# Substitutions in a minibinder against the adhesin YadA

Target, adhesin YadA from Pseudomonadota: MAAGRISKTSTDAINGSQLYAALEKNTIVNNNNTYNINRLENKMNRENKRLRAGVAGATATAGLPQAYTPGKSMVAAAVGGYRDQSALAVGASRITDNGKVILKLTGNVNTRGDFGGSVGAGYQW

Starting binder: DIEKVLKFAKIILKNFKEFAKVIDEIDKLDDDDDDDDDEEKIEKIVNAAIKIYENMREDFKKLQNQ

Predicted starting complex, target first:
Amino acid sequence: MAAGRISKTSTDAINGSQLYAALEKNTIVNNNNTYNINRLENKMNRENKRLRAGVAGATATAGLPQAYTPGKSMVAAAVGGYRDQSALAVGASRITDNGKVILKLTGNVNTRGDFGGSVGAGYQW
Amino acid sequence: DIEKVLKFAKIILKNFKEFAKVIDEIDKLDDDDDDDDDEEKIEKIVNAAIKIYENMREDFKKLQNQ
């Protein structure tokens, strides 16, 4: 039995070799889709973990004490966590001799090996 | 890795020393008592903070790529 025409409008009969080829192609496409879904899920899980580590860095930074006496400097460290991730923060701060300006510089590193940081200044009167 | 953490801390302290120098200079120049340019001083402080942040971020990038 010769191959039938495959189209939206065909009413031709198809033979067993045509059906086998279509089923094989459908299997290949389905396997590729499953592979792509798993790859995207793995990437999403890795990126979500990196974001949780970033939050841990922000939490650690929020725990840093700062200088509170005019003319003094402080170096500080803190640890913080968020869910399954942790981070170390380090900060340095100083109040000027006249007490009007505070400056602060912080950094953090998390369990994913990513860095974060901030620079701050305040003026009081 | 402990060496990377130490380099990280050195970057923070280096940029802090530079920031403190710039802020102390801005604070010293304002000894006049009739100056109405507090907004200009705040602007200088903000600009200094931005420049220090940009330099610190570049230093972190270099460390992360080692």

All structures and outcomes here were computed by a predictive model, and none was measured in an experiment.

## 1. Phe19Asp

Binder Phe19, in helix 1, rested against target Leu103 and Val119. With aspartate there, predicted affinity fell, and the starting design remained the baseline. Asp19 only grazed target Leu103 and Leu105. A short, charged side chain was probably a poor cover for these hydrophobic strand residues.

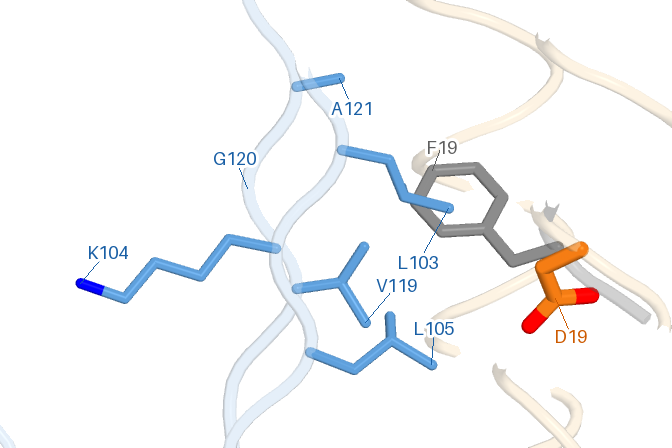
Phe19Asp near target Leu103, Leu105 and Val119, with the old side chain gray, the new one orange and target residues blue. These views use one predicted model apiece and draw its polar contacts as dashes; the discussion ignores those that don't recur across predictions.

## 2. Phe8Tyr

In helix 1, binder Phe8 lay across target Val90, Gly107, Asn108, Val109 and Phe115. Tyrosine lowered predicted affinity and was dropped. The new ring retained only target Phe115, which binder Phe60 and Leu63 no longer contacted. The added hydroxyl may have been too bulky or polar for this site.

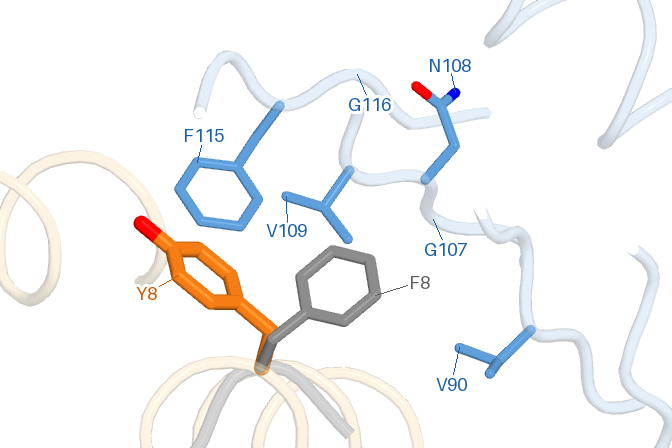
Phe8Tyr among target Val90, Gly107, Val109 and Phe115.

## 3. Asn15Met

Methionine replaced binder Asn15, a helix 1 residue that just brushed target Leu105. Predicted affinity fell, so the baseline stood. Met15 settled against target Leu105, but binder Ile12 lost Leu105 and Gly107 of the target, and binder Phe8 lost target Val90. The longer side chain may have displaced its neighbours.

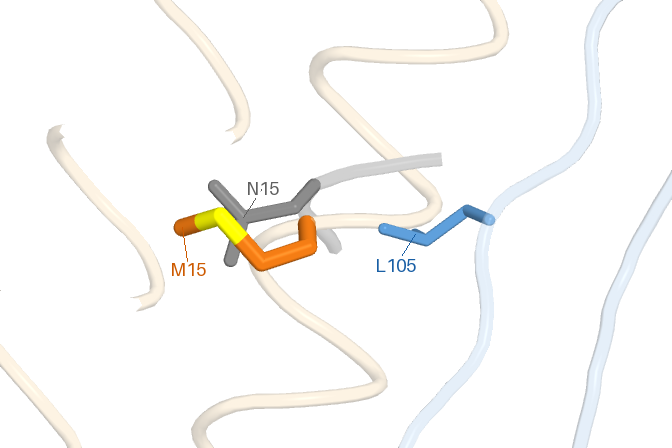
Asn15Met beside target Leu105.

## 4. Ile12Ala

Binder Ile12, in helix 1, contacted target Val90, Leu105 and Gly107. Alanine left predicted affinity about the same and was not kept. Ala12 scarcely reached target Val90, and the binder shifted, its Phe16 gaining target Val90, Gly91 and Leu105 while losing Ser93 and Leu103. This repacking perhaps offset the missing bulk.

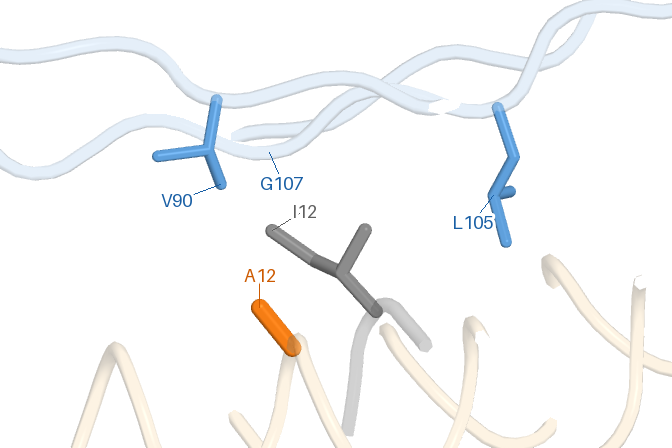
Ile12Ala with target Val90, Leu105 and Gly107.

## 5. Asp27Ser

Binder Asp27 reached from helix 1 to a target loop, touching its Thr96 and hydrogen bonding to its Asn98. Predicted affinity held steady with serine, and the baseline stayed. Ser27 made only faint contact with either residue, suggesting that the hydrogen bond had contributed little.

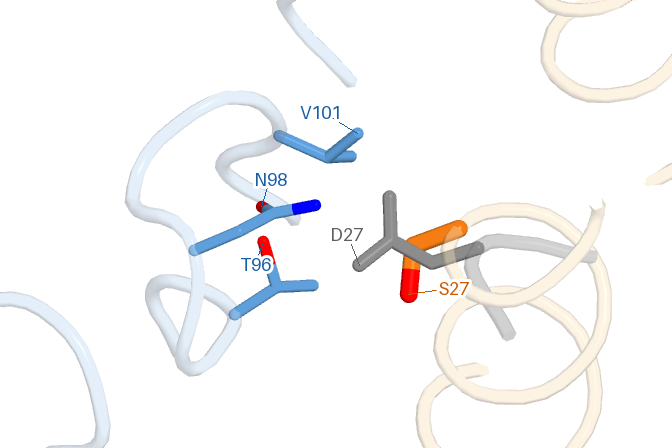
Asp27Ser near target Thr96, Asn98 and Val101.

## 6. Gln64Asn

In helix 2, binder Gln64 hydrogen bonded to target Asp114 and leaned on target Phe115. Shortening it to asparagine brought a fall in predicted affinity, and glutamine stayed. Asn64 bonded to the backbone of target Phe115 in place of the earlier interactions, which probably required a longer reach.

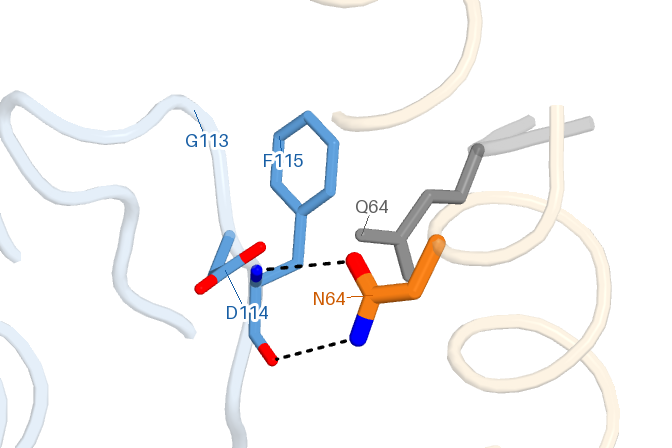
Gln64Asn beside target Gly113, Asp114 and Phe115.

## 7. Val5Leu

Binder Val5, early in helix 1, lightly touched target Leu88. Predicted affinity rose with leucine, and this mutant became the baseline. Leu5 only skimmed target Val109, so the contacts did not explain the gain. Leucine's greater preference for helices may have helped.

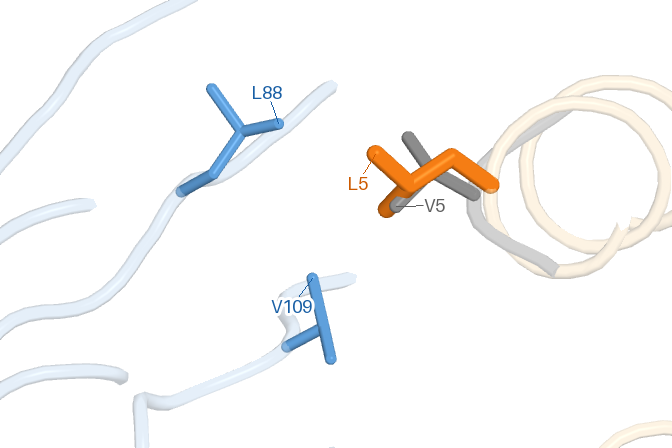
Val5Leu with target Leu88 and Val109.

## 8. Asp35Ser

Binder Asp35, in helix 2, had no lasting contact with the target. Serine made no clear difference to predicted affinity and was not carried forward. Ser35 also stayed off the interface, the likely reason for the indifference, although binder Lys4 lost contact with target Phe115.

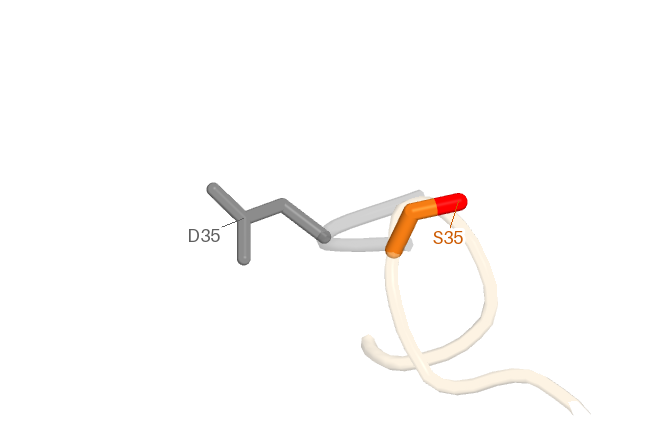
Asp35Ser, with no target residue near enough to draw.

## 9. Asn15Gln

Binder Asn15, at the fringe of target Leu105, was lengthened to glutamine. Predicted affinity fell, and the mutant was set aside. Gln15 pressed against target Leu105 with no other contact changes to explain the loss. Since polar glutamine and nonpolar methionine both fared worse, extra length seemed a likelier cause than polarity.

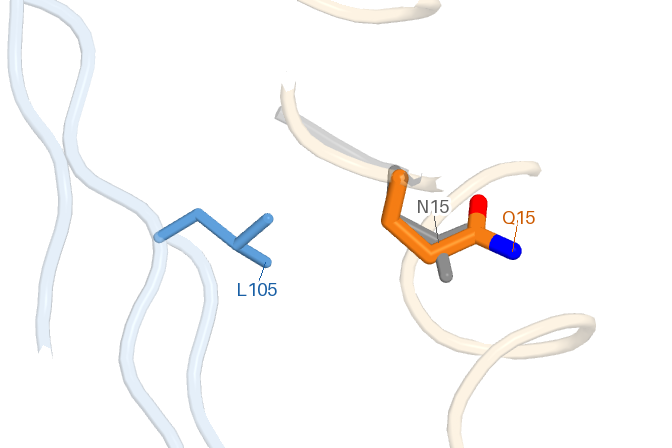
Asn15Gln next to target Leu105.

## 10. Met56Gln

Binder Met56, in helix 2, lay against target Leu105, Gly117 and Ser118. Glutamine raised predicted affinity and joined Val5Leu in the baseline. Gln56 kept target Leu105 and hydrogen bonded to the backbone of target Thr106. Binder Leu13, Ala49 and Ile52 gained target Val75, Val119 and Leu105, respectively, while binder Ile12 lost target Leu105. The amide probably anchored the helix to an available backbone group on the strand.

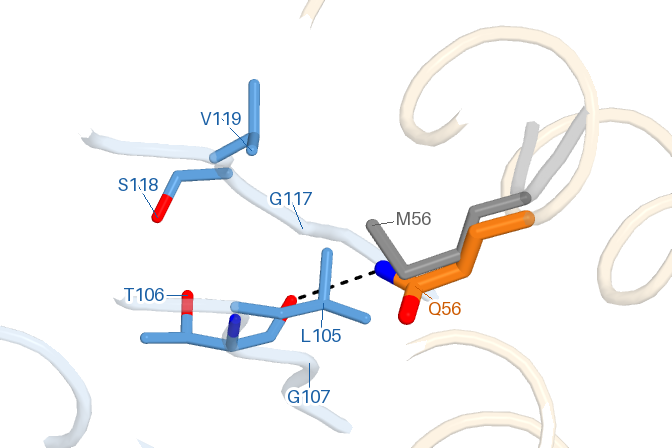
Met56Gln among target Leu105, Thr106, Gly117 and Ser118.

## 11. Leu63Gln

Glutamine replaced binder Leu63, which sat against target Phe115 from helix 2. Predicted affinity fell sharply, and leucine was retained. Gln63 found no stable contact, and binder Lys4, Phe8 and Gln64 lost their interactions with target Phe115, Val90 and Asp114, respectively. Hydrophobic packing on the aromatic ring apparently helped hold this end of the interface together.

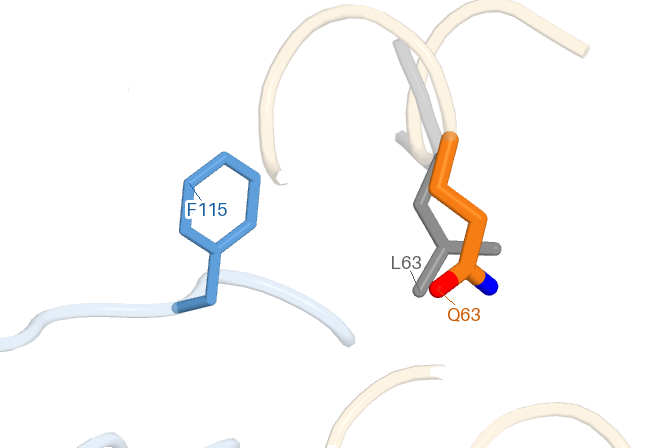
Leu63Gln beside target Phe115.

## 12. Ile12Val

Binder Ile12, now touching target Val90 and Gly107, was trimmed to valine. Predicted affinity rose, and the substitution entered the baseline. Val12 held on to target Val90, and binder Phe16 gained target Lys104. Valine may have let the helix settle while preserving packing that alanine, in an earlier background, had mostly given up.

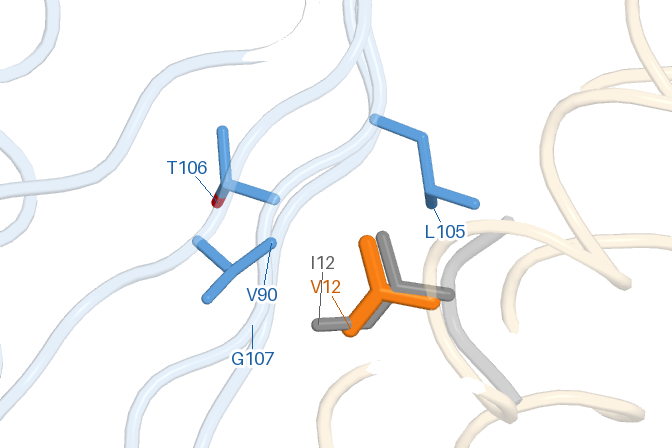
Ile12Val near target Val90, Leu105 and Gly107.

## 13. Ala49Thr

Binder Ala49, in helix 2, was tucked against target Val119. The threonine mutant fell in predicted affinity and was discarded. Thr49 met the same valine, while binder Phe16 lost target Lys104 and binder Phe60 gained target Gly116. A branched, polar side chain possibly suited neither the helix nor this hydrophobic contact.

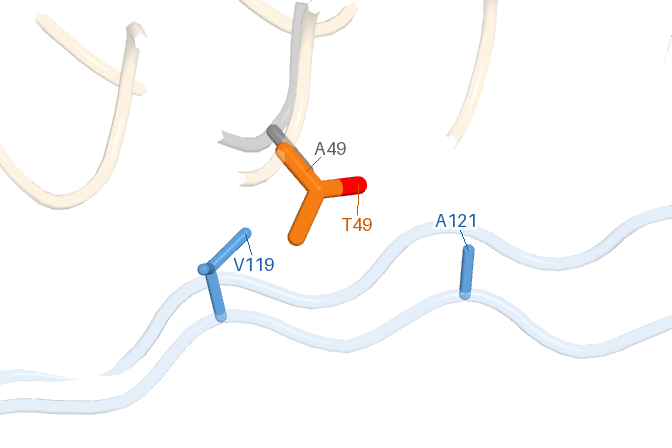
Ala49Thr with target Val119 and Ala121.

## 14. Gln64His

Histidine replaced binder Gln64, which bonded to target Asp114 and touched target Phe115. Predicted affinity was essentially unchanged, as the ranking left the baseline in place. His64 stayed against target Phe115 and hydrogen bonded to the backbone of target Gly113. Unlike asparagine, it combined packing with a hydrogen bond, which may explain the tolerance.

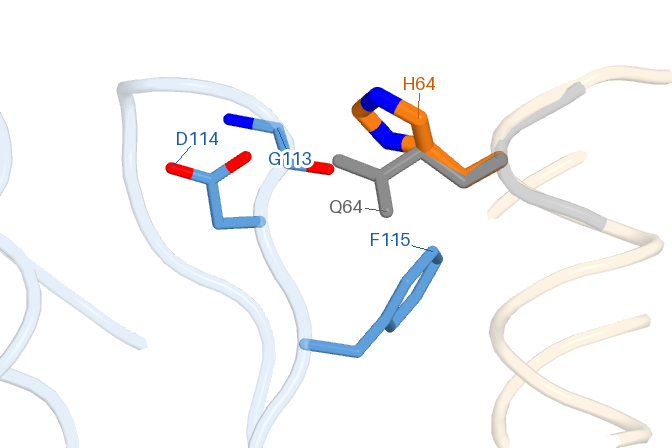
Gln64His near target Gly113, Asp114 and Phe115.

## 15. Gln56Val

Binder Gln56 touched target Leu105 and bonded to the backbone of target Thr106. Valine caused a large fall in predicted affinity, so glutamine remained. Val56 still met target Leu105 but could not form the hydrogen bond, and binder Ala49 lost target Val119. The missing bond probably mattered, perhaps compounded by valine's short, branched shape.

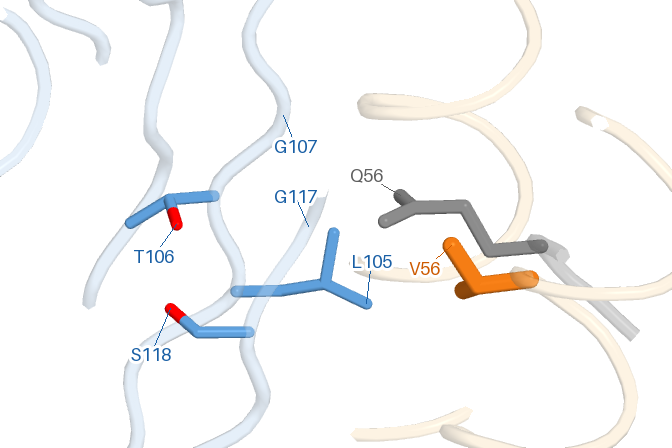
Gln56Val among target Leu105, Thr106 and Gly107.

## 16. Ala20Trp

Binder Ala20, in helix 1, made glancing contact with target Leu103. With tryptophan, predicted affinity fell, and the baseline held. Trp20 covered target Arg94, Thr96 and Leu103, but binder Ile23 lost that same arginine and threonine. The large ring seemed to compete for surface its neighbour already occupied.

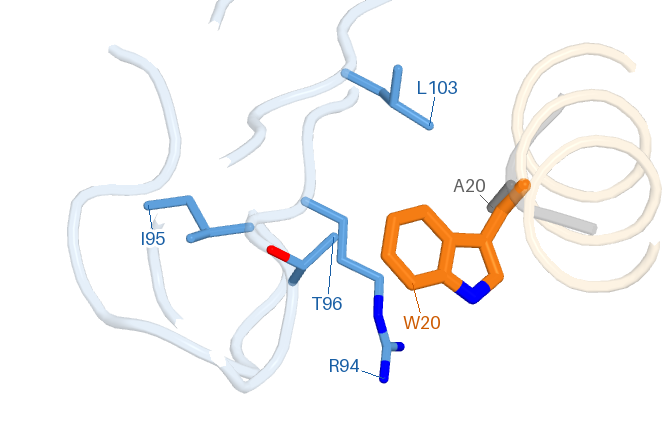
Ala20Trp beside target Arg94, Thr96 and Leu103.

## 17. Phe8Val

Valine replaced binder Phe8, which spanned target Val90, Gly107, Asn108, Val109 and Phe115. Predicted affinity fell, and phenylalanine stayed. Val8 no longer reached target Val90 or Val109, though binder Leu5 and Lys4 picked them up. Tyrosine had lost these valines too, suggesting that the site favoured a plain aromatic ring.

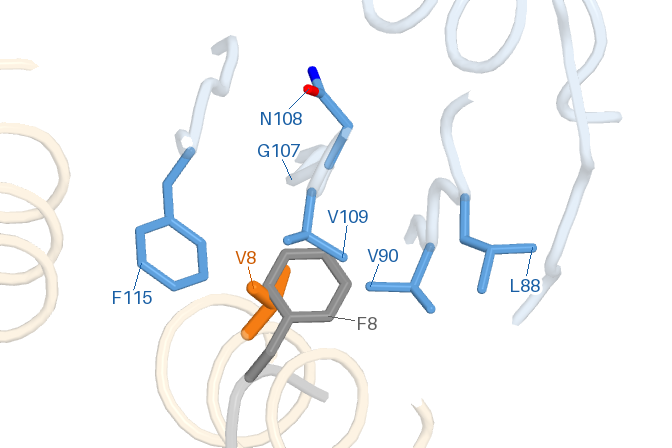
Phe8Val among target Val90, Gly107, Val109 and Phe115.

## Final design and lessons

The best design was Val5Leu+Ile12Val+Met56Gln, with a confidently modelled interface and predicted affinity far above that of the start.

Final binder: DIEKLLKFAKIVLKNFKEFAKVIDEIDKLDDDDDDDDDEEKIEKIVNAAIKIYENQREDFKKLQNQ

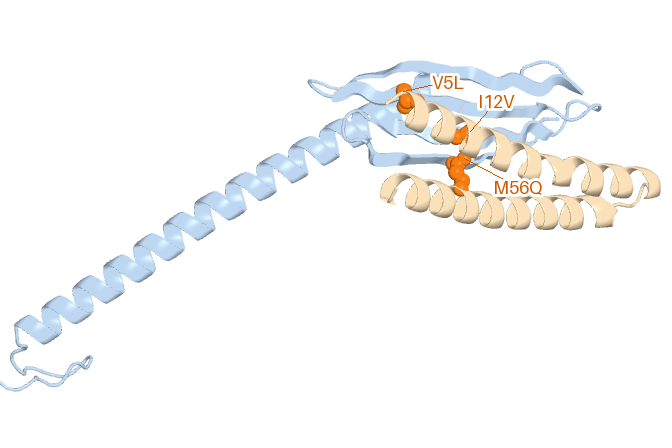
The final complex, with the target pale blue, the binder pale orange and the side chains changed by Val5Leu+Ile12Val+Met56Gln as orange spheres.

The predictions favoured a largely hydrophobic helical face laid across the target's strands. On the binder, this meant phenylalanine at position 8 over target Gly107 and the nearby valines, phenylalanine at 19 against target Leu103 and Val119, and leucine at 63 against target Phe115. Binder Phe16, Ile23 and Phe60 also lined the interface but were never substituted.

Polar residues were favoured where they could both pack and hydrogen bond: glutamine at binder position 56, reaching the backbone of target Thr106, and glutamine or histidine at 64. Elsewhere on the binder, the predictions preferred leucine at 5 and modest side chains, namely valine at 12, asparagine at 15 and alanine at 20 and 49.

The predictions argued against aspartate at binder position 19, glutamine at 63, tyrosine or valine at 8, shorter side chains at 56 or 64, and added bulk at 15, 20 or 49, even where that bulk made new contacts.